Side-chain swaps in a nanobody against 6-carboxy-5,6,7,8-tetrahydropterin synthase

The target was bacterial 6-carboxy-5,6,7,8-tetrahydropterin synthase.

Target sequence: MSSVFEIYVQTHFSAAHALNGYPGDCARVHGHNWIIDVFVRCRKLDDIGIGIDFRDIKKSVKNVLKGLDHFNLNDLPVFQDMNPTSENIARFLYRELSLQLNSDTATVSKVKVSETPGAGAFYWEEDI

Starting nanobody, numbered sequentially along the chain: QVQLQESGGGLVQAGGSLRLSCTTSGFTFGYSIMSWFRQAPGEEREFVGEINSKSGKTRYADSVKGRFTISRDNAKNTFYLQMNSLKTEDTAVYYCARLRSLLGDRGSADYYGPWGQGTQVTVSS

This is the structural model for those sequences.
Amino acid sequence: MSSVFEIYVQTHFSAAHALNGYPGDCARVHGHNWIIDVFVRCRKLDDIGIGIDFRDIKKSVKNVLKGLDHFNLNDLPVFQDMNPTSENIARFLYRELSLQLNSDTATVSKVKVSETPGAGAFYWEEDI
Amino acid sequence: QVQLQESGGGLVQAGGSLRLSCTTSGFTFGYSIMSWFRQAPGEEREFVGEINSKSGKTRYADSVKGRFTISRDNAKNTFYLQMNSLKTEDTAVYYCARLRSLLGDRGSADYYGPWGQGTQVTVSS
């Protein structure tokens, strides 16, 4: 057994989406300033007590978000067969950021996606 | 830096078998999605299959389903392509790569890399 540290960064991106099959105005293209919280788990600290540099996480997250920022999310291949809901965006970002960030020393533990400050969706996957 | 090295290629008669290996370093293999691609002369790289190193879940191109099997050894940072019932159309340079992004089509070479040097598989009739 070992101790676990969990650190996070918050950032945002701007993108449009539409919810196909939704009754009402959300079925039409509209935009949000999406709020993203990325949580990273690490088990060891370096010699100065840092598990992962926040700047490195922010840089990786910003690079991933460039693929979403200022797009209509419905035009992205990943959302051709599903609505870009907060839940589905959180799952996508969790998996994408896991590809970019996961290592022996640090793993993405969960992602939160919010279309407004008061409501959002978490996504994570259980170990194995 | 990320490194990938394919091995195990060679000449084999149709109906035969080969096992390819891809040895990796410079990234966390156990949290990666690893793939095999192949390229025949004058053609683009074609997706063969992939494995999620953590879960062991695999996915294959239709052209190789039932004949090829991908497996991994996380302790050695290595994954394998077992090729059975080989056909002359399987002749190609085989490459391993890591999935870099889920933004595009899974199976498009543009979303994988970096690439190994490749290993030649030649299937004779």

All structures and changes in binding described here were predicted by computation, and none was measured.

Round 1 tried Y31->H/L99->H/L102->I in the binder's CDR1 and CDR3 loops, and it ranked lower than the starting design, which served as the template. Histidine is more polar than leucine and smaller than tyrosine, so nonpolar surface may have been lost. Neither design could be placed reliably on the target, however.

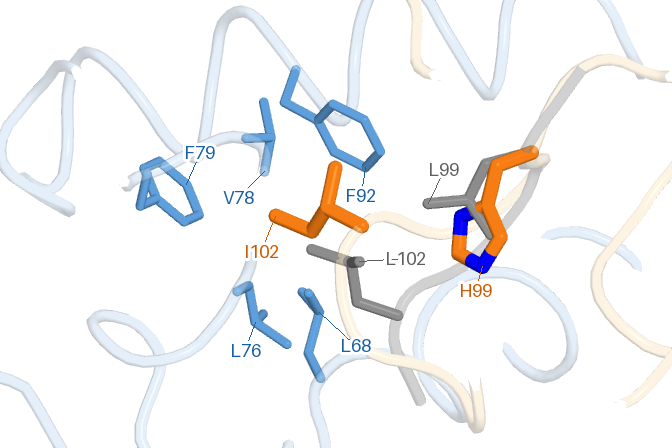
L102->I and L99->H near target L68, L76, V78, F79 and F92, with the old binder overlaid on the new pose, old side chains gray, new ones orange and target residues blue. The close-ups each come from a single predicted structure, whose polar contacts are dashed; some don't hold up in repeat predictions, and the text doesn't count them.

In round 2, Y31->S/L103->W was predicted to diminish binding. It removed an aromatic ring from CDR1 and added a bulky one to CDR3, but the binding position remained too uncertain to say which mattered.

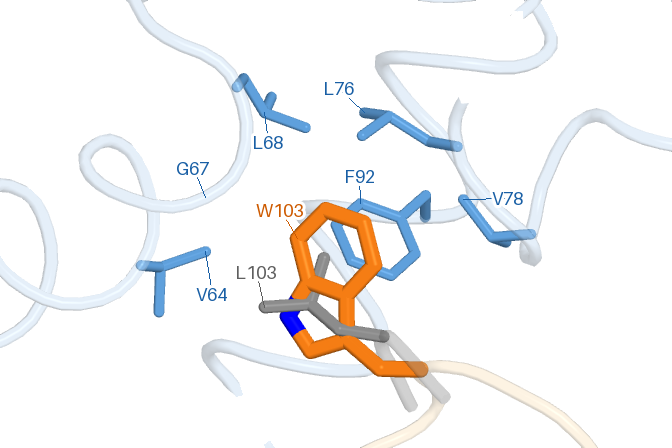
L103->W with target V64, G67, L68, L76, V78 and F92.

Round 3 made a single CDR2 swap, K54->G, which ranked lower. Glycine removes a positive charge and loosens the backbone, though no dependable contacts tied either effect to the result.

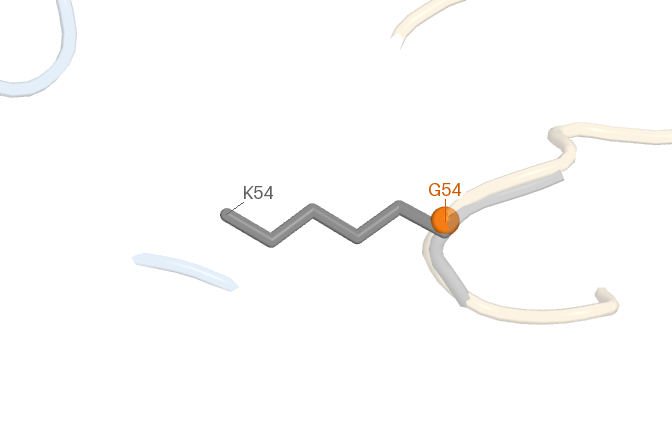
K54->G, with the old binder overlaid on the new pose.

The CDR3 pair A109->P/G113->D, in round 4, left predicted binding about the same. Both swaps restrict backbone freedom, yet the binder still found no clear position, and they were not kept.

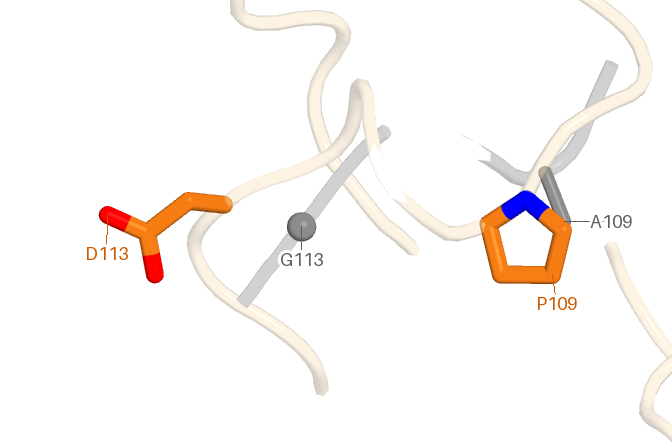
A109->P and G113->D, with no target residue close enough to draw.

Round 5 changed CDR3 with R100->P/S101->L/L103->D and ranked lower. Proline can distort a loop, and aspartate is costly to bury in place of leucine, but without a trustworthy complex these were only possibilities.

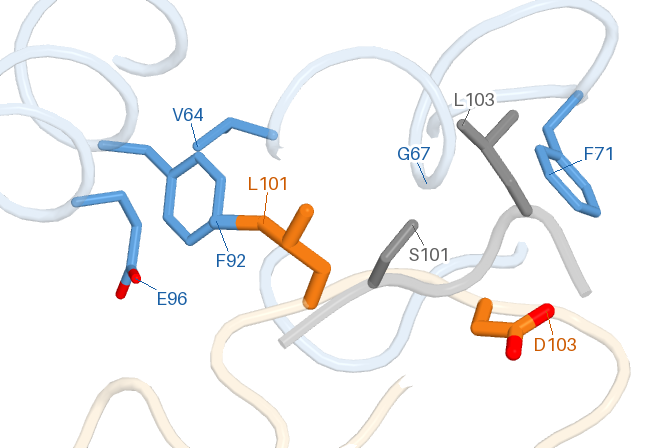
S101->L and L103->D overlaid near target V64, G67, F71, F92 and E96.

Round 6 combined T28->S/S101->M/G104->L across CDR1 and CDR3, and was predicted to diminish binding. One side chain shrank and two positions gained hydrophobic bulk, with no reliable contacts to explain the loss.

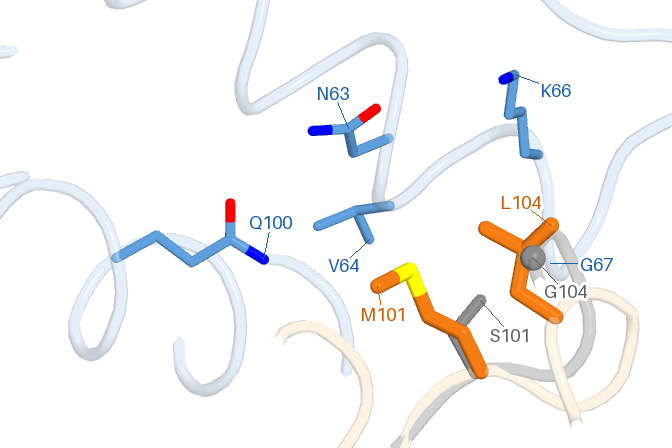
S101->M and G104->L overlaid near target N63, V64, K66, G67 and Q100.

With L102->R in CDR3, round 7 ranked lower. The placement was still unresolved, but the cost of exchanging leucine for a long, charged side chain suggested that this position preferred a nonpolar one.

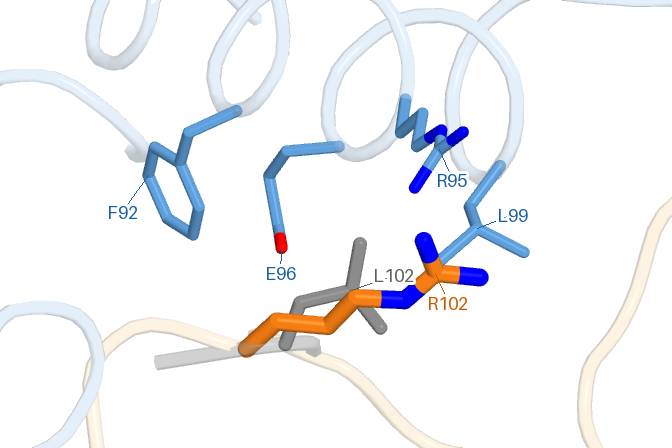
L102->R with target F92, R95, E96 and L99.

Round 8 tested T28->S alone in CDR1, and it was predicted to boost binding. The binder now took a credible position, with its S28 grazing target loop residues N102 and S103. Serine keeps threonine's hydroxyl but lacks its methyl group, which may have let the two loops approach more closely. The same swap had appeared in round 6, where its companions presumably outweighed it. This design became the template.

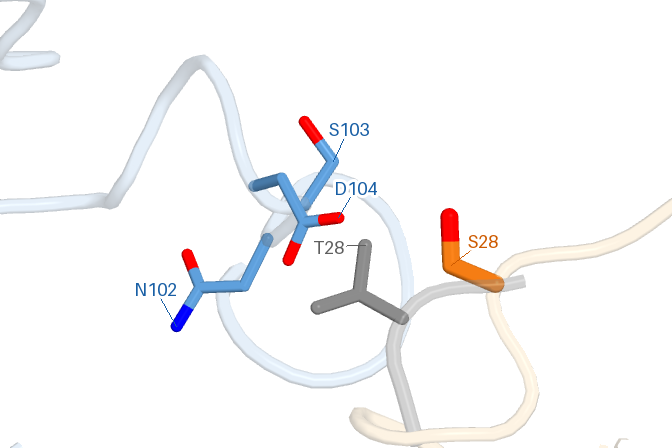
T28->S with target N102, S103 and D104.

Round 9 introduced S32->T/N52->E in CDR1 and CDR2, and ranked higher. Neither old residue had held a steady contact, whereas T32 brushed target L99 and E52 brushed target R95, a helix residue of opposite charge. The whole binder also shifted. Its F27 backbone gained a hydrogen bond to target D104, and its S28 gained one to target T107. Binder Y31 left target N102 and S103 to lie against R95, while binder I33 lost its packing against target L99. The benefit may have come from this reseating, and neither swap could be credited alone. Both were carried forward.

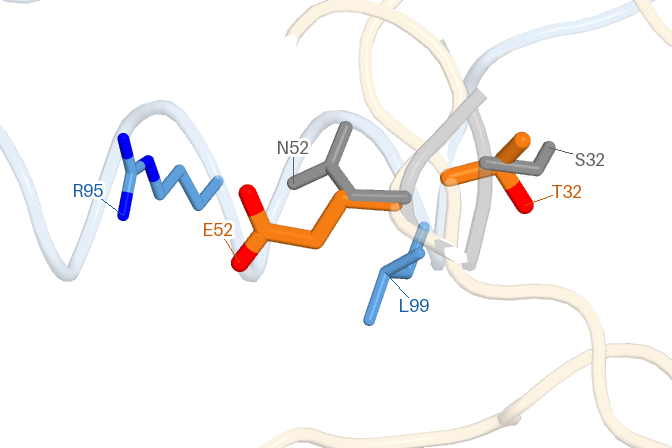
N52->E and S32->T overlaid near target R95 and L99.

In round 10, S28->D/Y31->N/R98->E, spanning CDR1 and CDR3, ranked far lower. In the template, S28 had hydrogen-bonded to target T107 and, backbone to backbone, to target S103. Binder Y31 had rested against target R95 and L99, and binder R98 had donated a hydrogen bond to the backbone of target L99. The variant could no longer be placed reliably. Asparagine lacks tyrosine's broad ring and glutamate cannot replace arginine as a donor, so several supports may have failed together.

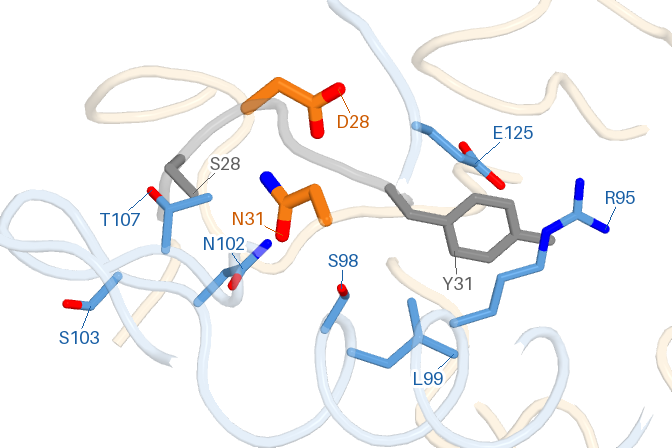
Y31->N and S28->D, overlaid on the template's pose near target R95, S98, L99, S103 and T107.

Round 11 brought K54->G/G107->D/Y111->W to CDR2 and CDR3, and was predicted to boost binding. The contacts did not explain why. Binder K54 had formed a salt bridge with target D127 and a hydrogen bond to the backbone of target E125, while G54 merely grazed target I128. Binder positions 107 and 111 had no steady contact before or after, and the bond from binder F27 to target D104 was lost. Since K54->G alone had ranked lower in round 3, either its companions or the changed template presumably mattered. All three swaps entered the template.

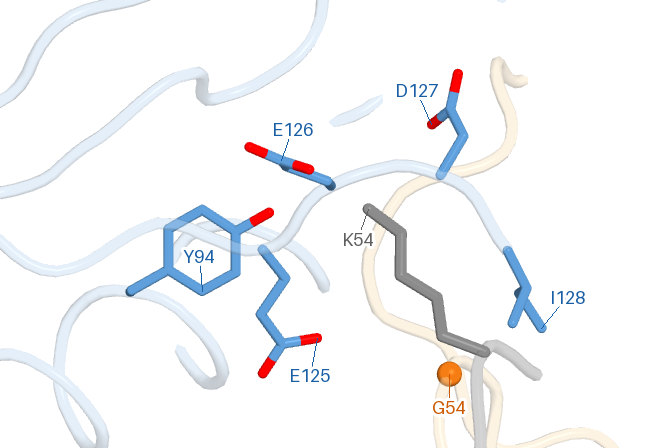
K54->G with target Y94, E125, E126, D127 and I128.

Y31->L/E52->P, in CDR1 and CDR2, was predicted to diminish binding sharply in round 12. Binder Y31 had lain against target R95 and L99, and binder E52 by now formed a salt bridge with that same arginine. The variant had no dependable placement. Removing both the ring and the negative charge probably left target R95 without suitable partners, and proline may also have bent CDR2.

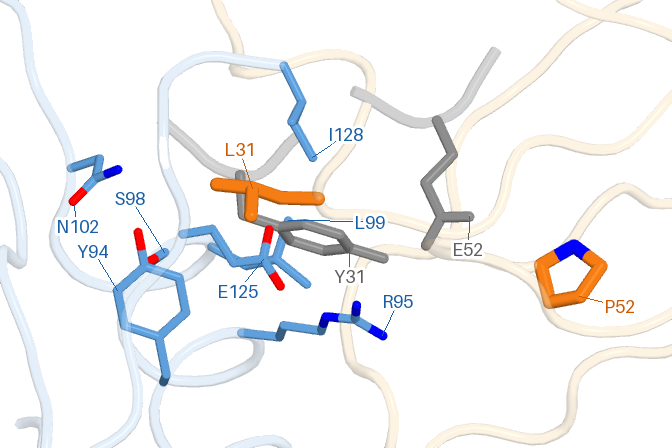
Y31->L and E52->P with target residues including Y94, R95, S98 and L99.

Round 13 tried F29->R/E52->Y/G54->V in the same two loops and ranked lower. Binder F29 had made no steady contact, and R29 only skimmed target T107 and D127. Binder V54 exchanged glycine's faint contact with target I128 for faint ones with E125 and E126. Binder Y52 found no lasting partner, so loss of the salt bridge to target R95 was a plausible cause, though not one tested alone.

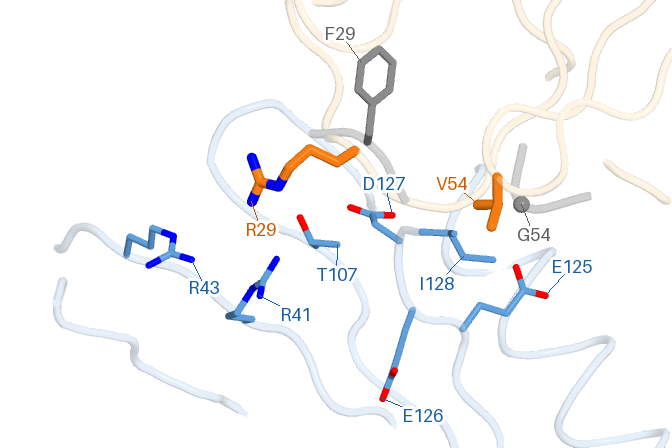
F29->R and G54->V with target R41, R43, T107 and E125 through I128.

In round 14, I33->L/S53->T/S55->D in CDR1 and CDR2 ranked higher. The swapped residues did little directly: position 33 brushed target L99 before and after, position 53 lost a light touch on target I128, and position 55 still had no steady contact. Elsewhere, binder F27 regained its backbone bond to target D104, binder Y31 extended its packing to target S98, and binder R98 again bonded to the backbone of target L99. The swaps may therefore have helped by adjusting how the loops sat. They were kept in the template.

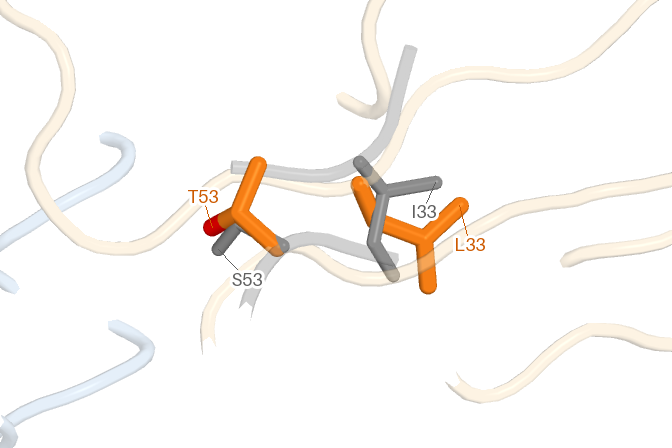
I33->L and S53->T, with no target residue close enough to draw.

Round 15 made the lone CDR1 swap S28->L, and the design ranked far lower. Serine had hydrogen-bonded to target S103 and T107, but with leucine the binder lost its defined position. Leucine has no hydroxyl and needs more room. Together with serine's advantage over threonine, this pointed to a tight, polar site.

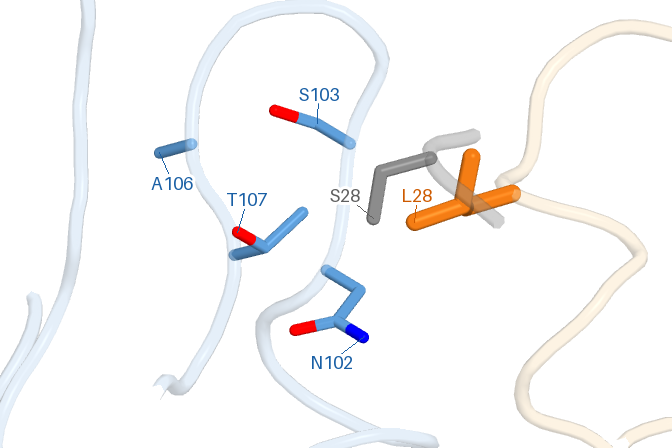
S28->L with target N102, S103, A106 and T107.

For round 16, F27->I/Y31->V/L102->V in CDR1 and CDR3 was predicted to diminish binding greatly. Binder F27 had bonded through its backbone to target D104, and binder Y31 had covered target R95, S98 and L99. Binder L102 had nestled among target F92, R95, E96 and L99, with a backbone hydrogen bond to E96. No convincing complex remained. The short, branched valines may have been unable to span the helix surface, although the three effects could not be separated.

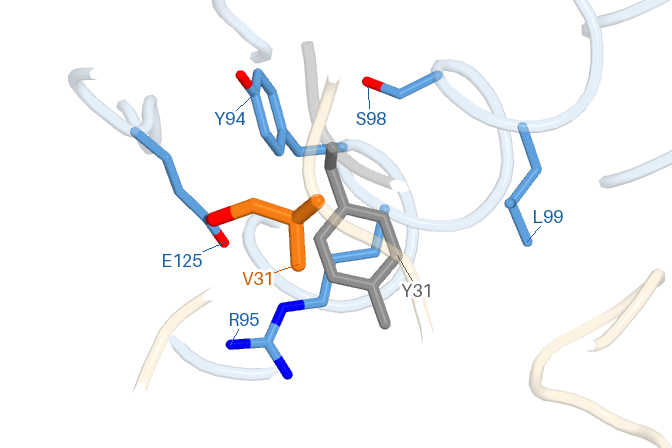
Y31->V with target Y94, R95, S98, L99 and E125.

Round 17 tested F27->N in CDR1, which ranked about level with the template. Binder N27 did not keep the backbone bond to target D104, and binder S28 lost its bonds to target S103 and T107, but the backbone of binder F29 gained one to target N102. Apparently the ring at position 27 was dispensable and CDR1 had another way to meet this loop. That suggested crowding, more than lost bonds, as the trouble in round 15. The template was retained.

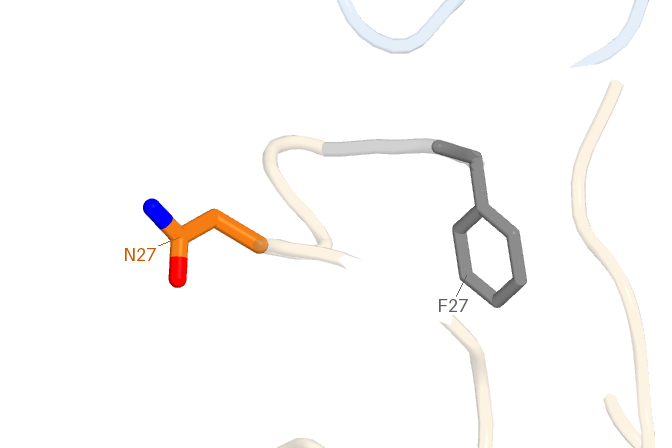
F27->N, with the old binder overlaid on the new pose.

The best design overall came from round 14 and carried T28->S/S32->T/I33->L/N52->E/S53->T/K54->G/S55->D/G107->D/Y111->W. It ranked far higher than the start, and its interface was predicted with moderate confidence.

Final sequence: QVQLQESGGGLVQAGGSLRLSCTTSGFSFGYTLMSWFRQAPGEEREFVGEIETGDGKTRYADSVKGRFTISRDNAKNTFYLQMNSLKTEDTAVYYCARLRSLLGDRDSADWYGPWGQGTQVTVSS

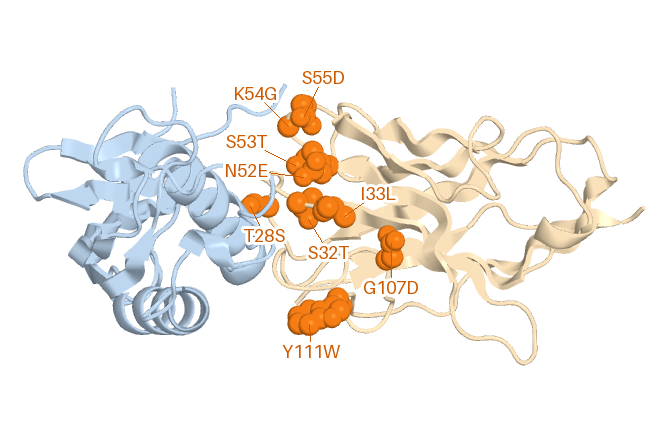
The final complex, with the target pale blue, the binder pale orange and side chains that differ from the start as orange spheres.

The predictions favored a binder that covered the target's helical face from F92 to Q100. That meant an aromatic ring at binder position 31, against target R95, S98 and L99, and leucines at binder positions 99, 102 and 103, against target F92 and L99 and their neighbors. Polar contacts bordered this patch: binder R98, the R100 backbone and S101 hydrogen-bonded to target L99, Q100 and E96, respectively. An acidic residue at binder position 52 paired with target R95, and binder framework R72 paired with target D127.

Beside target S103, D104 and T107, the predictions favored backbone hydrogen bonds from binder residues 26 to 28, with a small serine at 28 and some freedom at 27. The clearest things to avoid in the binder were bulk at 28 and arginine at 102. Every design that replaced its Y31, E52, R98 or L103 also ranked lower, though always alongside other swaps, so the predictions favored keeping those residues without establishing each one's share.